# Side-chain swaps in a nanobody against a RelE/ParE family toxin

The target was a type II toxin-antitoxin system RelE/ParE family toxin from the Bacteroidota/Chlorobiota group, or possibly one domain of it.

Target sequence: MKHVGVDQYWQRHDRLSPAIRKLVEHNFSVIKEYPNHPLLRLKKIDGIWSMRIGSRHRALAIEDGDTIIWFWIGTYRQYLKFIH

Starting nanobody, numbered sequentially along the chain: QVQLVESGGGVVQTGDSLMLSCTVSGHISSIKNVGWFRQTPRKQREFVAAISWSGDGTIYGNSVKGRFTVSRDNAKNMVYLRMNSLKPEDTAVYFCAVILFRTSLLRNPDAYIYWGQGTQVTVSS

All structures and outcomes described here are computer predictions, and none has been checked by experiment.

## Round 1: I113→T

Swapping the nanobody's I113→T in CDR3 made the modelled interaction much weaker. Isoleucine had packed against the target's F71 while its backbone hydrogen-bonded to the target's Q8, but the variant had no reliable pose. Threonine keeps the branched shape yet is smaller and more polar, so it probably covered the aromatic ring less well. The starting design remained the template, the best design so far and the basis for the next swap.

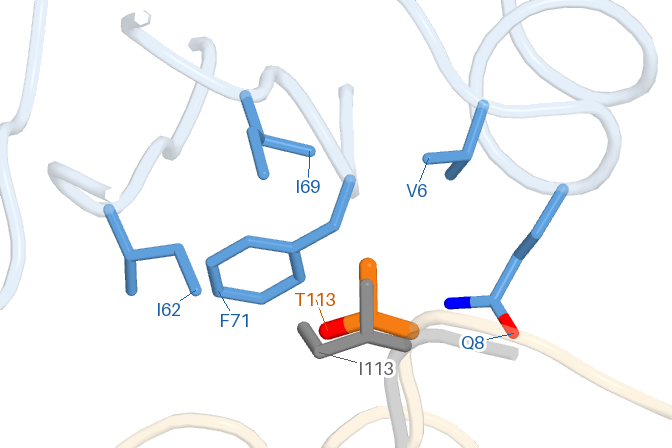
I113→T near target residues Q8, I62 and F71, with the old side chain in gray, the new one in orange and the target's residues in blue. The close-ups each come from a single predicted structure, whose polar contacts are dashed; only those that persist from model to model count as bonds in the text.

## Round 2: F101→W

With F101→W in CDR3, computed binding went up. Phenylalanine had rested on the target's strand residues I48, I62 and F71. Tryptophan kept those contacts, reached the target's loop residue G47 and hydrogen-bonded to the backbone of the neighboring D46. Its larger ring and NH donor plausibly suited a hydrophobic patch edged by exposed backbone. Although the nanobody's D110 lost its hydrogen bond to the target's W72, this variant became the template.

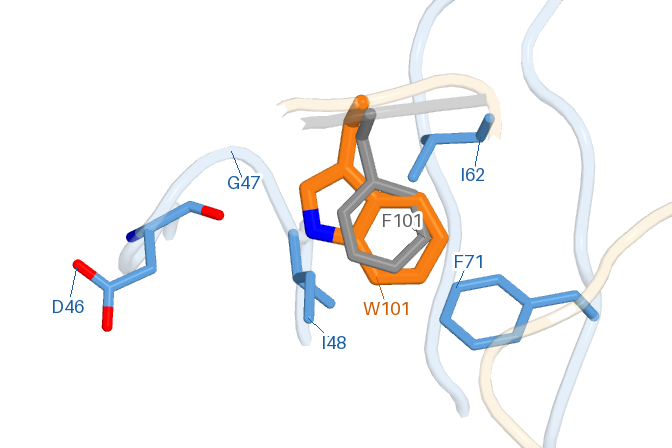
F101→W beside target residues D46, G47, I48, I62 and F71.

## Round 3: G57→S

The CDR2 swap G57→S left computed binding essentially unchanged. Neither glycine nor serine made lasting contact with the target, so the added hydroxyl apparently had nothing to engage. The template kept G57.

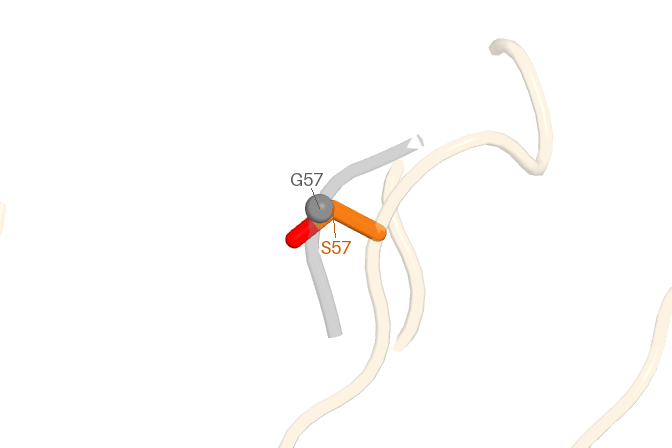
G57→S, with no target residue near enough to be drawn.

## Round 4: L100→M

L100→M in CDR3 was favored by the calculation. Leucine had packed against the target's I62, whereas methionine only grazed I62, D64 and I69. A flexible, unbranched side chain may fit this spot more easily, but such light contacts do not really explain the gain. M100 was carried forward.

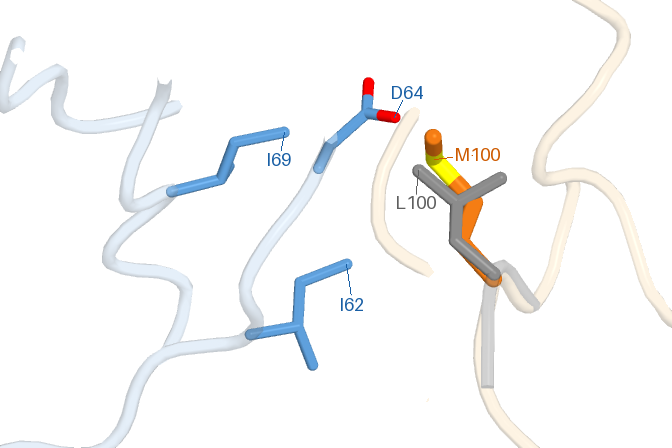
L100→M alongside target residues I62, D64 and I69.

## Round 5: I113→F

The predicted effect of I113→F was strongly negative. In the current template, isoleucine lay against the target's I62 and F71, and with phenylalanine no dependable complex emerged. Since a polar replacement and an aromatic one had both fared badly, the site seemed to require a particular shape as well as hydrophobicity. I113 stayed.

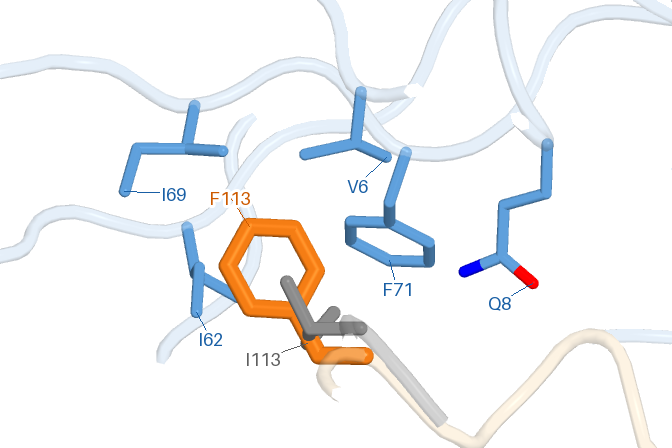
I113→F among target residues V6, Q8, I62, I69 and F71.

## Round 6: L105→F and I113→K

The CDR3 pair L105→F and I113→K underperformed badly in silico. The original side chains had packed on the target, L105 against F82 and I113 against I62 and F71, but the variant could not be placed with confidence. Lysine would bring a charge to a nonpolar patch, and phenylalanine might crowd F82, though their effects cannot be separated. Neither was kept.

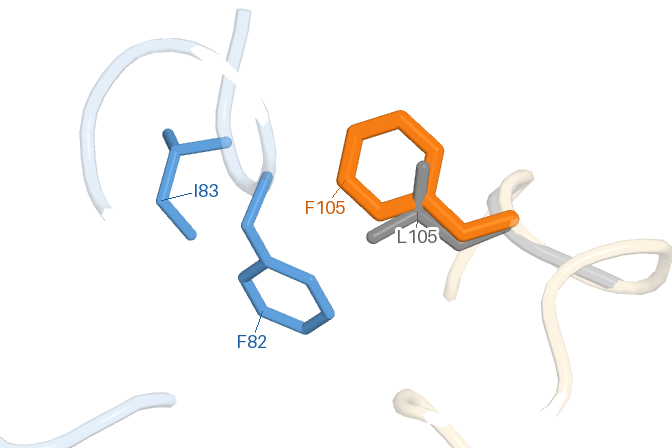
L105→F near target residues F82 and I83, with the variant overlaid on the template's pose.

## Round 7: N108→L and P109→A

Together, N108→L and P109→A in CDR3 strengthened the modelled interaction. Asparagine had packed on the target's F82, and leucine covered both F82 and K81 on the same helix. Proline had only brushed the target's Q8, while alanine made no persistent contact. Elsewhere, the nanobody's D110 regained its hydrogen bond to the target's W72, and the nanobody's A111 stopped packing on F82.

Leucine could suit the aromatic ring and the nonpolar stem of the lysine, and removing proline could let the loop settle differently. Neither swap was tried alone, so the credit belongs to the pair, and both entered the template.

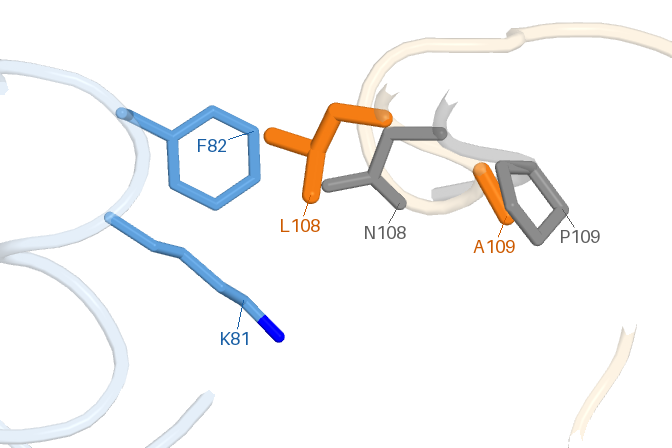
N108→L and P109→A with target residues K81 and F82.

## Round 8: R102→H and I113→Y

Computed binding fell sharply with R102→H and I113→Y, both in CDR3. Arginine had made only glancing contact with the target's D46, while isoleucine had packed on I62 and F71. The variant gave no trustworthy pose. Tyrosine's bulk is a reasonable suspect given the result with phenylalanine at 113, but histidine may also have contributed. The template was unchanged.

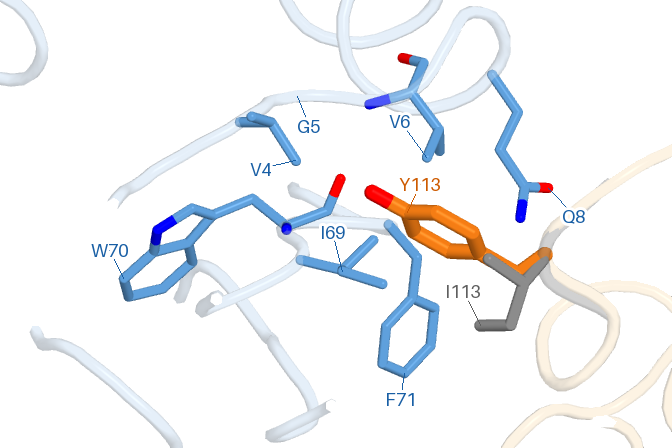
I113→Y near target residues V6, Q8, I69 and F71, with the variant superposed on the template's pose.

## Round 9: W101→Y and L108→Y

The combination of W101→Y and L108→Y was disfavored by the calculation. Y101 still packed on the target's I48, I62 and F71, but lacked tryptophan's contact with G47 and its hydrogen bond to the D46 backbone. Y108 touched the target's K81 and F82 just as leucine had. The visible losses point toward position 101, although this round did not isolate it. Both swaps were dropped.

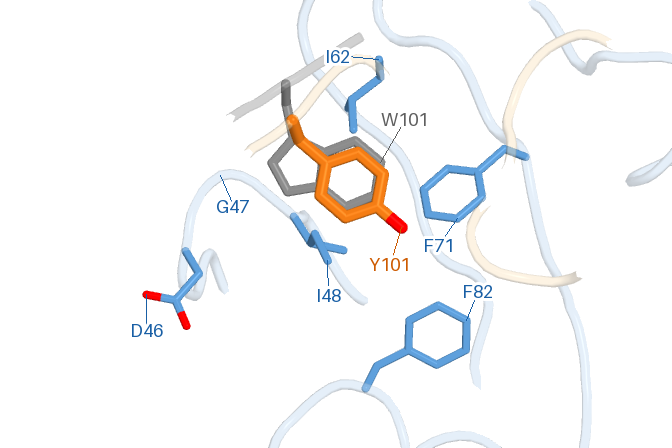
W101→Y with target residues D46, G47, I48, I62 and F71.

## Round 10: I113→A

I113→A weakened the modelled interaction greatly. Isoleucine's packing on the target's I62 and F71 gave way to an uncertain pose. Alanine's lone methyl group was probably too small to fill the same space, again suggesting a need for a close fit. The template retained isoleucine.

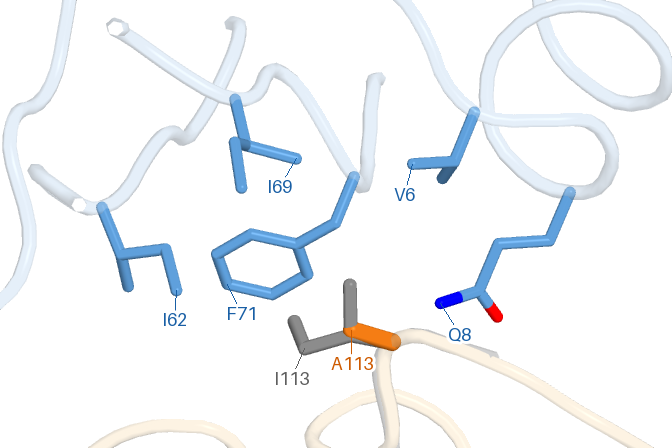
I113→A near target residues I62 and F71, with the variant placed on the template's pose.

## Round 11: L105→I

For L105→I, the predicted effect was large and negative. Leucine had packed against the target's F82, whereas isoleucine held no consistent contact and the nanobody shifted on the target. These side chains are isomers, so branching closer to the backbone may have spoiled the packing or altered the loop's shape. L105 was kept.

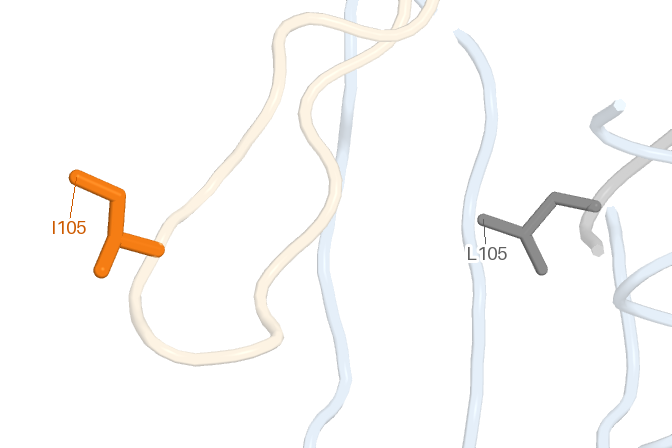
L105→I, with the earlier nanobody overlaid on the new pose and no target residue close enough to be drawn.

## Round 12: L105→V

L105→V drove computed binding far down. In place of leucine's contact with the target's F82, there was no convincing pose at all. Valine branches near the backbone like isoleucine and is shorter still, which fits the idea that leucine's reach and shape mattered. The swap was discarded.

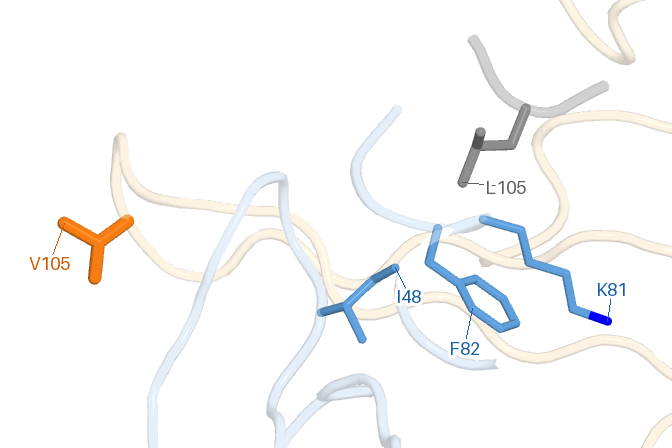
L105→V near target residues I48, K81 and F82, with the variant set onto the template's pose.

## Round 13: L108→S and I113→L

A variant carrying L108→S and I113→L fell far short of the template in silico. L108 had covered the target's K81 and F82, and I113 its I62 and F71, but the new complex was too uncertain to interpret. Serine offers little nonpolar surface, and leucine branches differently from isoleucine. Either or both could have been responsible, and neither was carried forward.

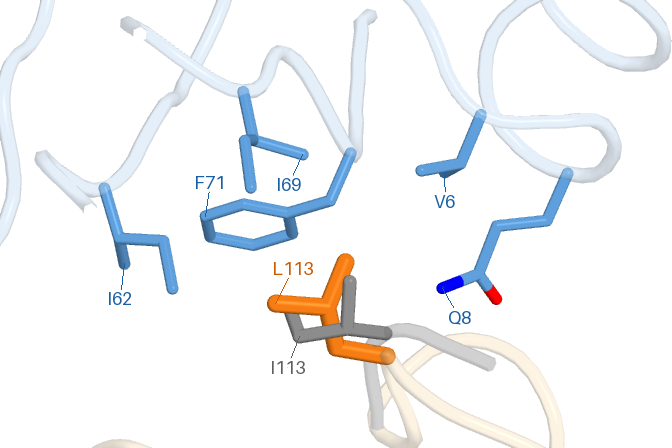
I113→L amid target residues V6, Q8, I62, I69 and F71.

## Round 14: W101→Y

On its own, W101→Y was heavily disfavored by the calculation. Tryptophan had spanned the target's G47, I48, I62 and F71 and bonded to the D46 backbone, while tyrosine yielded no reliable pose. Its smaller ring and differently placed donor probably could not do both jobs. The contacts do not explain why the loss was milder when L108→Y accompanied it. W101 remained.

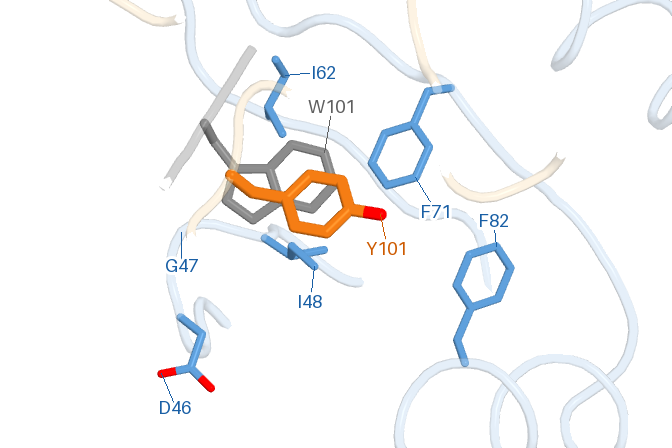
W101→Y beside target residues D46, G47, I48, I62 and F71.

## Round 15: L105→D

The modelled interaction became far weaker with L105→D. Aspartate did not maintain leucine's contact with the target's F82, and the nanobody's W101 lost both G47 and its bond to the D46 backbone. New packing of the nanobody's H27 on the target's D64, and of M100 on I62, did not compensate. A short, charged side chain was presumably a poor substitute for leucine's fit against the ring. The template kept L105.

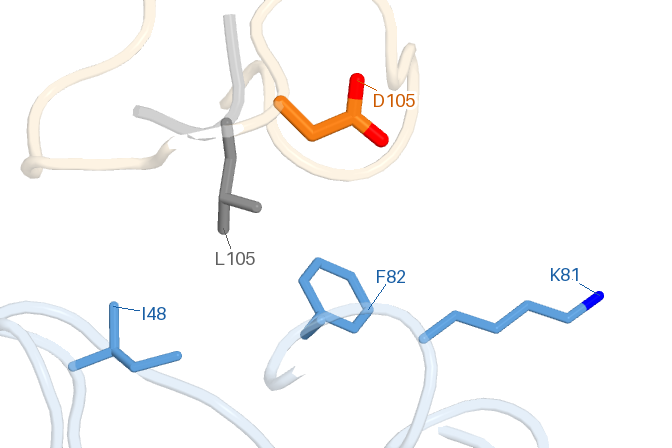
L105→D with target residues I48, K81 and F82.

## Round 16: R102→K and A111→W

The CDR3 swaps R102→K and A111→W had a strongly negative predicted effect. Arginine had only skimmed the target's D46, and alanine its F71 and F82. The variant had no credible pose. Lysine preserves the positive charge, so crowding by tryptophan seems the likelier cause, but the pair leaves that unproven. Neither swap was adopted.

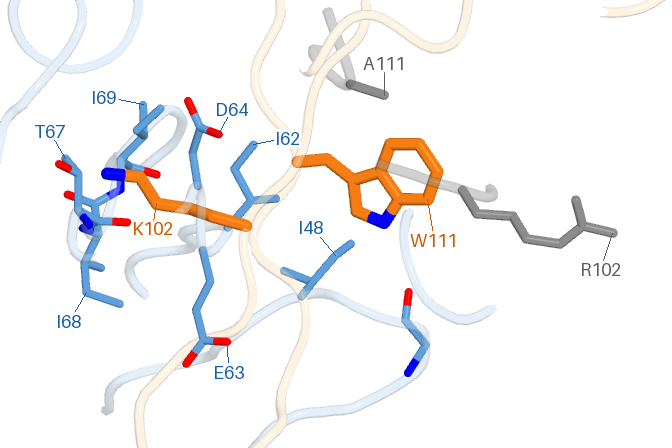
A111→W and R102→K near target residues D46, I48, I62 and I69, with the variant overlaid on the template's pose.

## The final design

The best design overall was the template from round 7, carrying L100→M, F101→W, N108→L and P109→A. It far outperformed the starting nanobody in silico, and its interface was predicted with confidence.

Final sequence: QVQLVESGGGVVQTGDSLMLSCTVSGHISSIKNVGWFRQTPRKQREFVAAISWSGDGTIYGNSVKGRFTVSRDNAKNMVYLRMNSLKPEDTAVYFCAVIMWRTSLLRLADAYIYWGQGTQVTVSS

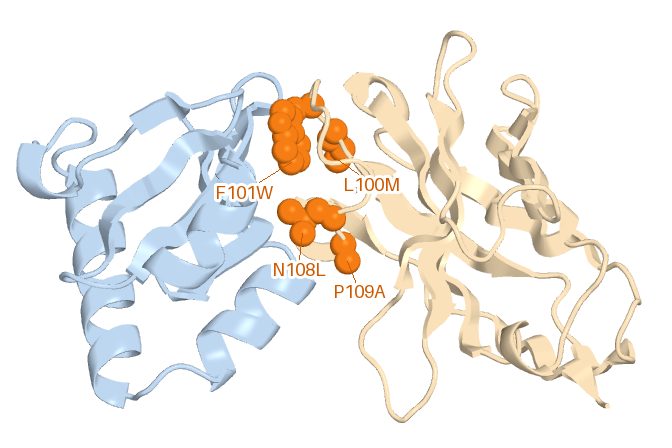
The whole final complex, with the target in pale blue, the nanobody in pale orange and the side chains that differ from the start as orange spheres.

## What this target wants from a binder

The predictions favored closely fitting hydrophobic side chains in CDR3. On the target's I48, I62 and F71, they preferred tryptophan at nanobody position 101, where it also reached G47 and the D46 backbone. They favored isoleucine at 113 against I62 and F71, and leucine at 105 against F82. Leucine at 108, against K81 and F82, was favored together with alanine at 109, as was methionine at 100 for less clear reasons.

Other modelled contacts came from positions that were never varied. The nanobody's D110 formed a salt bridge with the target's R12, hydrogen-bonded to W72 and packed on W72 and F82. H27 and S30 in CDR1 hydrogen-bonded to the target's D64, the backbone of Y112 bonded to Q8, and Y114 packed on V6.

The calculations argued against threonine, alanine or phenylalanine at 113, isoleucine, valine or aspartate at 105, and tyrosine at 101. Tryptophan at 111 was suspect, though tried only in a pair. Above all, the predictions favored preserving side-chain shape at 105 and 113, where even other hydrophobic residues brought large computed losses.